# A minibinder for a PX domain-containing protein

The target is a PX domain-containing protein from Rhabditida, possibly just one domain of it.

Target sequence: MALLKMDDMMPHLERNSIISIPSYRTNEAANYACYKIQINLDSYTWTVERRYSEFVAFDVKRFPDRKKSFLPPKKYVRNMDPEFLTERRLELEKYIRTVMELELWLQKKNLNSQLPKLLARFLDFHQYVSSFTLTLSIHLFMEYEMLIKELKLIE

Starting binder: GEEEEEEEEEELFEEFEEEFEEMAQELQNGEMSAEEFAELFQKQYEELKDIITNEDVLEDFKAWYAFKLFLVIISLKNGYSFFFFFRRQ

Modelled complex:
Amino acid sequence: MALLKMDDMMPHLERNSIISIPSYRTNEAANYACYKIQINLDSYTWTVERRYSEFVAFDVKRFPDRKKSFLPPKKYVRNMDPEFLTERRLELEKYIRTVMELELWLQKKNLNSQLPKLLARFLDFHQYVSSFTLTLSIHLFMEYEMLIKELKLIE
Amino acid sequence: GEEEEEEEEEELFEEFEEEFEEMAQELQNGEMSAEEFAELFQKQYEELKDIITNEDVLEDFKAWYAFKLFLVIISLKNGYSFFFFFRRQ
């Protein structure tokens, strides 16, 4: 999917570096795979494991007009083949990166403030409020220290 | 009941969203520093978080707040203005 405005808006966010799916694991007892979603925020990284059915549940809520969905379709046969799971991991990675870019673009346009909650809950953001708060405080402190250093040099 | 309480807590959340927009405007106008904004925003989050009792509303509120923090941090990391994601048209 190509979103012309996203390229114009955020070329240097390295949109492929904010979120990725570096690996998966299988649950042999229950015969399913969990994809490890990794989110990078500054020096802070966390992971969320989601199985395909959880991507479907998110996708249905996010894209009620099903024709707008671009989630890779479900595979019913040989869906535990390692070659398939590797390909699916890459397809889901592209999917979630595209969804993140779309949400960031919509937020900048102030077009839909309610939909980011779906993605944030899907990525377990609600569990990391304290970590995000600390990260922001460190950034603001470092900016303050740099300003004081610059004022000292000018004097 | 519980449904009525959930509706009341959603209204409180919506009021906080409106206050966020006002605080963002004050920050843009230079009436508030970024540090003051972060401290006030966190203080109001903590106060409302302790009031919300419905688990689903609380999870939505936490997710919303965390997303706003995420946007601010991304903006600072990439050298964008603090308001890159919060500008009004």

All structures and outcomes here are predictions, with no measured affinity behind them.

## The binder's third and fourth helices

The first mutant carries F67V. The binder's Phe67, in helix 3, rests against the target's Gln107, Pro116 and Ala120. With this edit the design is far less likely to bind, by the model. No reliable placement on the target emerges, perhaps because valine is too short to fill the ring's space. The starting design remains the running best.

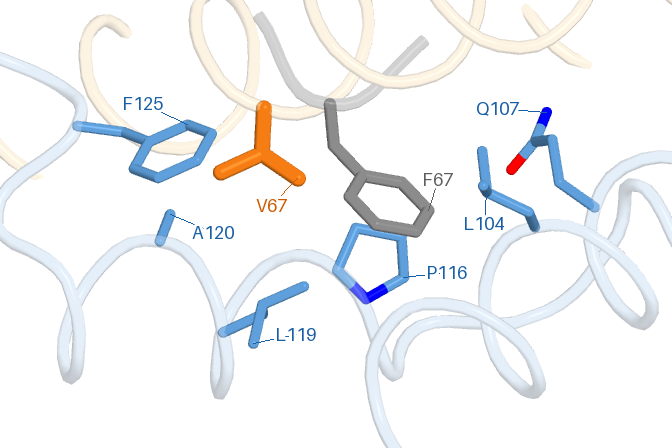
F67V, with the old side chain in gray, the new one in orange and target residues, including Gln107, Pro116 and Ala120, in blue. Throughout, dashed lines are the polar contacts of just the one model drawn; only those that persist from model to model count as bonds in the text.

R87Y replaces an arginine in helix 4 that only grazes the target's Lys108. The predicted stability of the complex is essentially unchanged, and the edit is not kept. Tyrosine makes the same marginal contact, while the binder's Glu59 loses some contact with the target's Arg121. Position 87 seems too peripheral for this swap to matter.

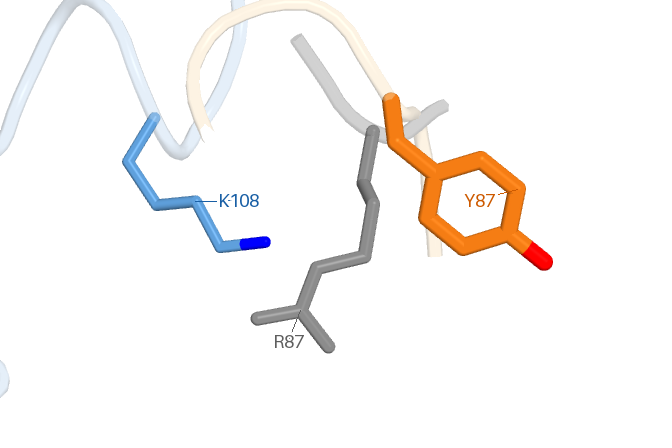
R87Y beside the target's Lys108.

The next mutant pairs F67L with K68L, replacing both the ring against the target's Gln107, Pro116 and Ala120 and a lysine that hydrogen-bonds to Gln107. Together they are predicted to destabilize the complex severely, and both are dropped. The model finds no dependable arrangement. Leucine lacks both the flat ring and the hydrogen-bond donor, but this mutant cannot separate the two losses.

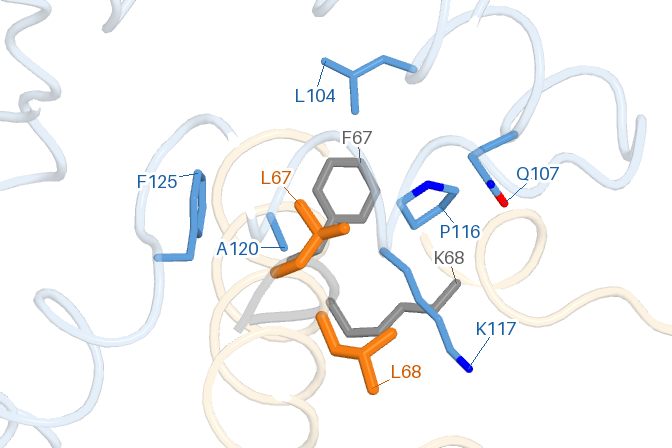
F67L and K68L near the target's Gln107, Pro116 and Ala120.

F85W enlarges a helix 4 ring that touches the target's Met10, Leu104, Gln107 and Lys108. By the model, binding is about as likely as before, so Phe85 stays. Tryptophan holds no lasting contact, and the binder's Phe84 leaves Lys108, while its Ala63 gains the target's His126. These helix 4 contacts appear dispensable.

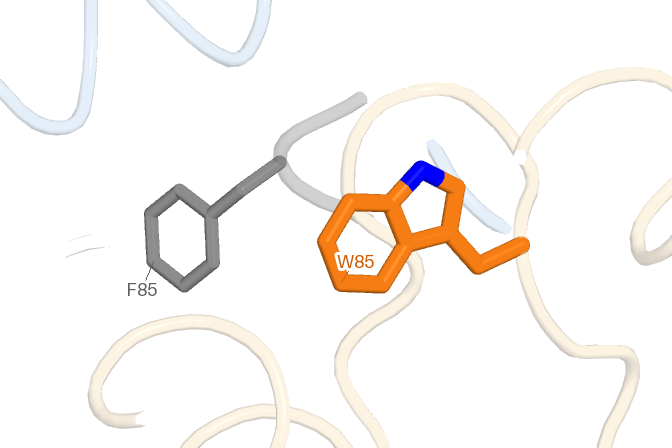
F85W, with the old binder laid onto the new pose and no target residue near enough to draw.

Back in helix 3, F70M alters a residue lying against the target's hydrophobic Leu41, Met100, Phe125 and Phe132. The mutant is much less likely to bind, by the model, and is set aside. It has no well-defined position on the target. Methionine is hydrophobic too, but its flexible, unbranched chain may brace this patch poorly.

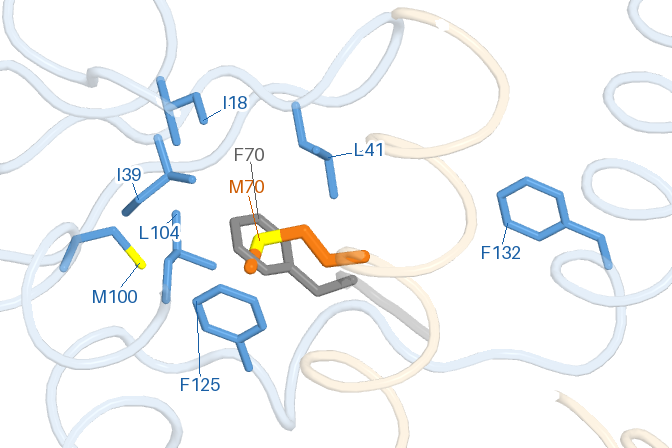
F70M among the target's Leu41, Met100, Phe125 and Phe132.

## Around the target's Arg121, Asn110 and Lys117

E59L changes a helix 3 glutamate that leans on the target's Arg121 and His126. The edit is predicted to stabilize the complex, and this mutant becomes the running best. Leucine keeps the same partners. Glutamate had no salt bridge here, so a nonpolar side chain probably covers the arginine's stem and the histidine ring without the cost of shielding a charge from water.

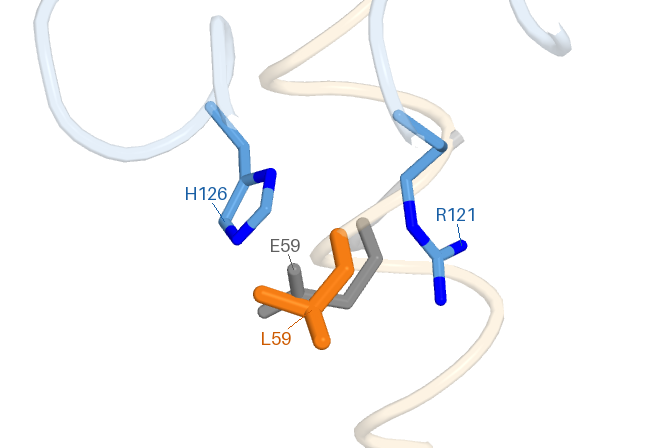
E59L against the target's Arg121 and His126.

In helix 1, E21Q neutralizes a glutamate with no consistent target contact. The model makes this mutant more likely to bind, and it takes over as the running best. Gln21 just brushes the target's Asn110, while the binder's Leu69 gains the target's Thr133 and its Lys77 gains His139. Removing the negative charge may help the binder settle, though the local contact explains little.

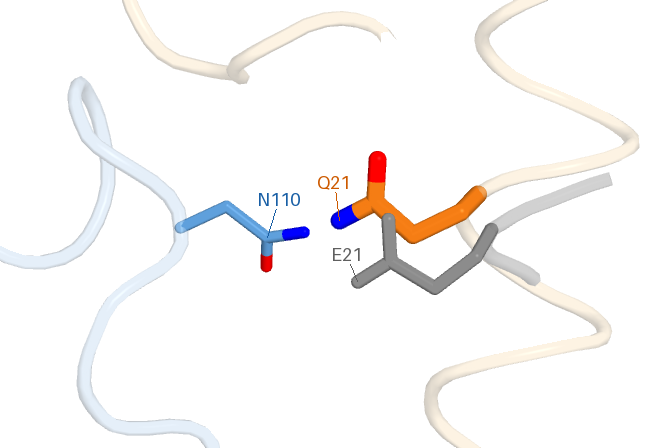
E21Q near the target's Asn110.

W64L shrinks a helix 3 tryptophan that scarcely reaches the target's Lys117. The modelled chance of binding hardly moves, and the edit is left behind. Leucine has no regular partner, and a backbone hydrogen bond between the binder's Glu10 and the target's Gln114 disappears. The large ring apparently adds little to the interface.

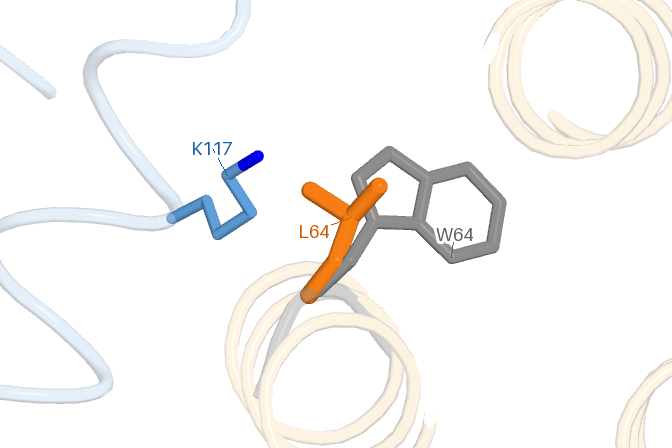
W64L beside the target's Lys117.

## The surface around the target's Phe125

F70L and Y80F come together. In the running best, Phe70 meets the target's Ile18, Met100, Phe125 and Phe132, while Tyr80, in a loop, has no persistent contact. The pair is predicted to stabilize the complex, giving a new running best. Leu70 retains Met100, Phe125 and Phe132, and Phe80 remains free of steady contact.

Elsewhere, the binder's Phe67 gains the target's Glu103 and Leu104, and its Lys62 gains Val129, although Ile73 loses the target's Leu41 and Phe84 its Lys108. A compact, branched leucine may let helix 3 seat better, but this mutant alone cannot credit either edit.

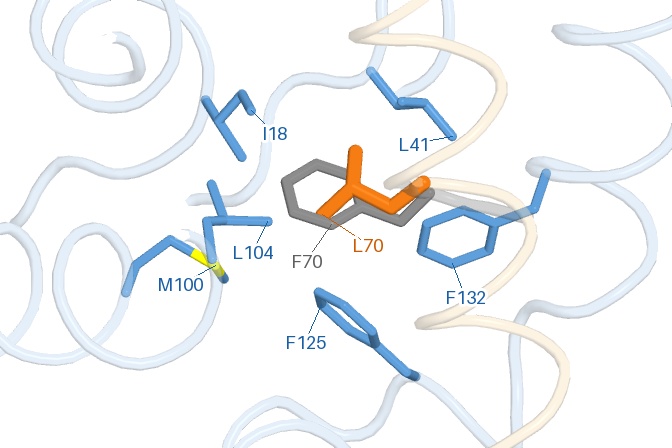
F70L among the target's Ile18, Met100, Phe125 and Phe132.

L70F puts the ring back in place of the leucine touching the target's Met100, Phe125 and Phe132, with Phe80 retained. The design becomes less likely to bind, by the model, so Leu70 stays. The ring additionally reaches the target's Ile18, Leu41 and Leu104, yet the binder's Phe67 and Lys62 lose their recent gains.

This isolates a benefit of leucine at position 70. Phenylalanine may be bulky enough to hinder its neighbors, whereas methionine may be too pliable. A residue can touch more of the target and still make a poorer design.

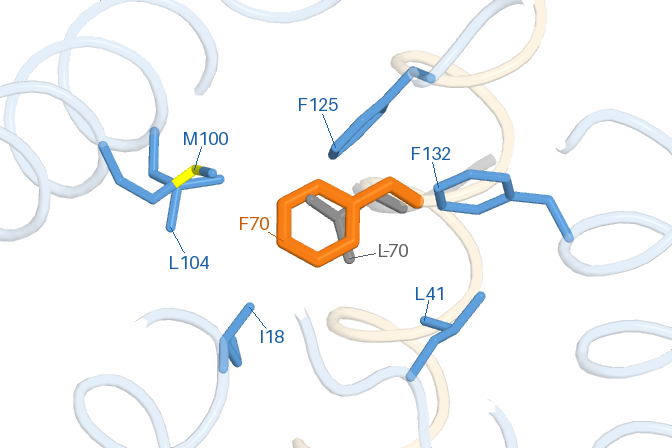
L70F with the target's Ile18, Leu41, Met100, Leu104, Phe125 and Phe132.

Another mutant combines K62E and F67L. Lys62 lies along the target's His126 and Val129, and Phe67 now spans Glu103, Leu104, Gln107, Pro116 and Ala120. Strong destabilization is predicted, and neither edit is carried forward. The binder cannot be placed with any certainty, and the charge reversal cannot be judged apart from the loss of the ring.

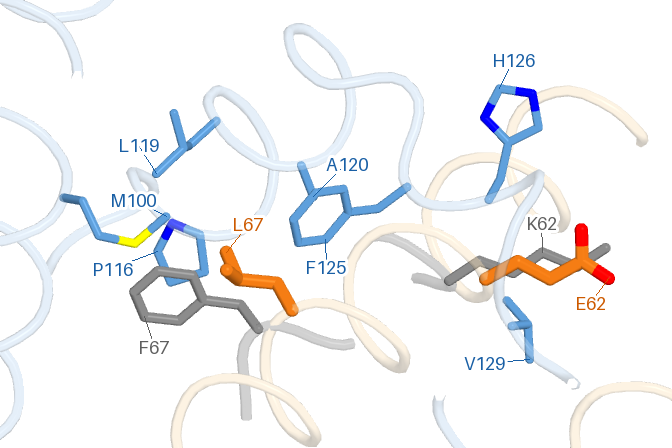
K62E and F67L near the target's Pro116, Ala120, His126 and Val129.

F67L is then made alone, at that same set of contacts. By the model, the mutant is far less likely to bind, and Phe67 stays. Again no trustworthy complex forms. This edit is enough to account for both double mutants containing it, leaving K68L and K62E unresolved. Since valine also fares badly, the site probably needs a broad aromatic face as well as hydrophobicity.

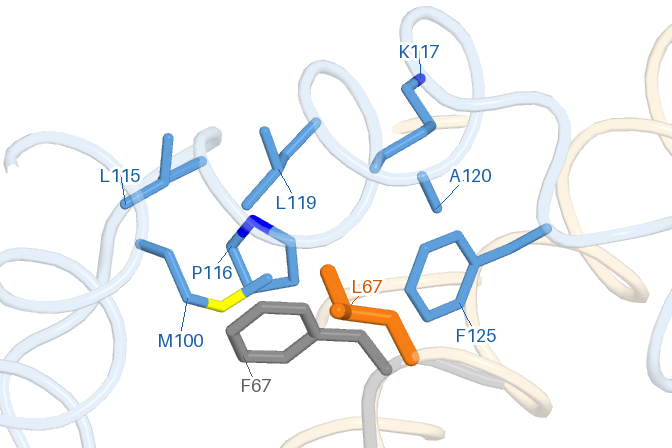
F67L near the target's Pro116, Ala120 and Phe125.

## Helix 1 and the middle of helix 3

E17M replaces a helix 1 glutamate that, in the running best, only skims the target's Gln107 and Ser113. It is predicted neither to stabilize nor to destabilize the complex appreciably, and is not adopted. The binder shifts, bringing Met17 against the target's Gln114 and Gln21 against its Asn112. This polar edge seems to accept different arrangements about equally.

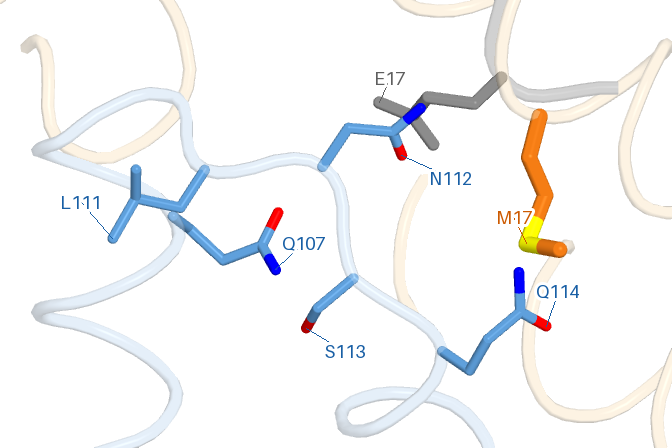
E17M near the target's Gln107, Ser113 and Gln114.

A66I enlarges a helix 3 alanine nestled against the target's Phe125 and Phe132. The model predicts a greatly destabilized complex, so alanine is retained. The binder sits differently, with Ile66 touching the target's Phe125, Tyr128 and Val129 and losing Phe132. The original spot likely has room for little more than a methyl group.

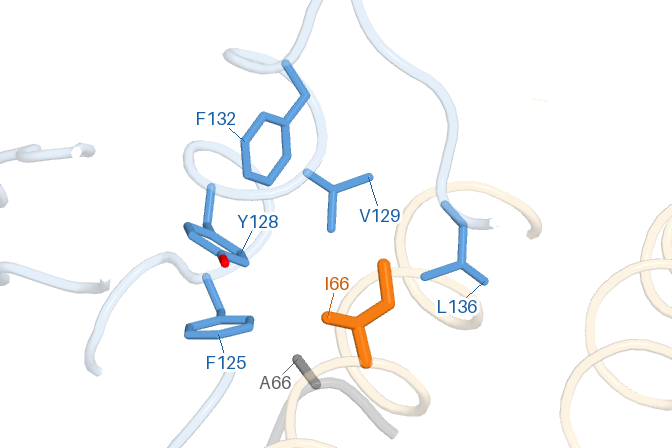
A66I among the target's Phe125, Tyr128, Val129 and Phe132.

Q21R lengthens the helix 1 glutamine, which by now has no steady partner. The mutant is about as likely to bind as the running best, by the model, and Gln21 stays. Arginine lies against the target's Asn110 and hydrogen-bonds to it, but an exposed bond may merely replace one to water. Shedding glutamate's charge seems to matter more here than adding a contact.

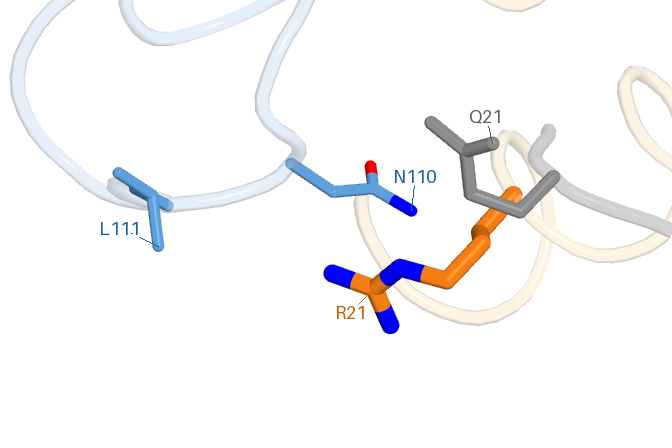
Q21R beside the target's Asn110 and Leu111.

A66P puts proline in place of the alanine against the target's Phe125 and Phe132. Binding becomes far less likely, by the model, and the edit is discarded. The binder takes a different position, with Pro66 touching only the target's Val129. Like isoleucine, proline may crowd the site, and its missing backbone amide hydrogen could also distort the helix.

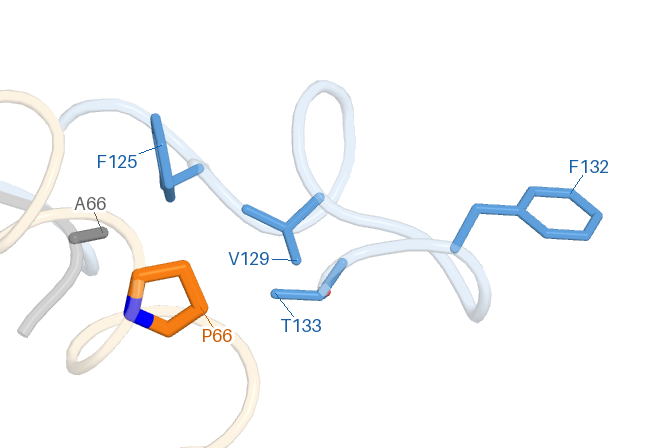
A66P near the target's Phe125, Val129 and Phe132.

## What this target wants from a binder

The best design overall carries E21Q, E59L, F70L and Y80F. By the model, it is far more likely to bind than the starting design, and its interface is predicted with confidence.

Final binder: GEEEEEEEEEELFEEFEEEFQEMAQELQNGEMSAEEFAELFQKQYEELKDIITNEDVLLDFKAWYAFKLLLVIISLKNGFSFFFFFRRQ

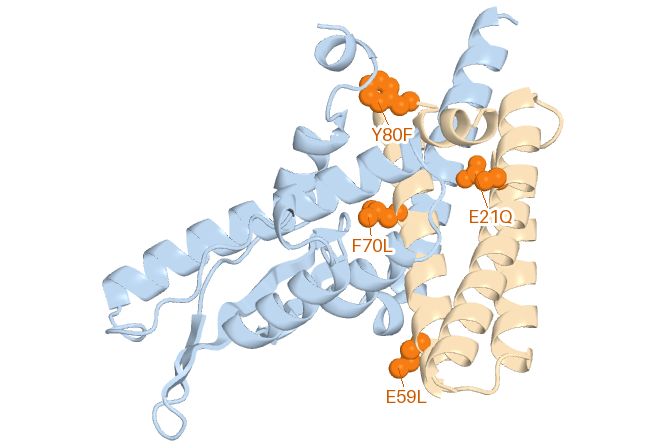
The whole final complex, with the target in pale blue, the binder in pale orange and side chains that differ from the start as orange spheres.

The predictions favor an interface carried by the binder's helix 3, with side chains matched in shape to the target's helical face. They favor tiny Ala66 against the target's Phe125 and Phe132, aromatic Phe67 between its Leu104, Pro116 and Ala120, and branched Leu70 against its Met100, Phe125 and Phe132. Toward the edges, they prefer leucine to glutamate at binder position 59, and glutamine or arginine to glutamate at 21.

The modelled complex also has salt bridges from the binder's Asp56 and Asp60 to the target's Arg121, from Glu9 to Lys117 and from Lys77 to Asp42, though no edit tests them. The swaps at binder positions 17, 64, 85 and 87 make little predicted difference, and Y80F has no demonstrated effect of its own. The predictions argue most strongly against valine or leucine at 67, isoleucine or proline at 66, and methionine at 70.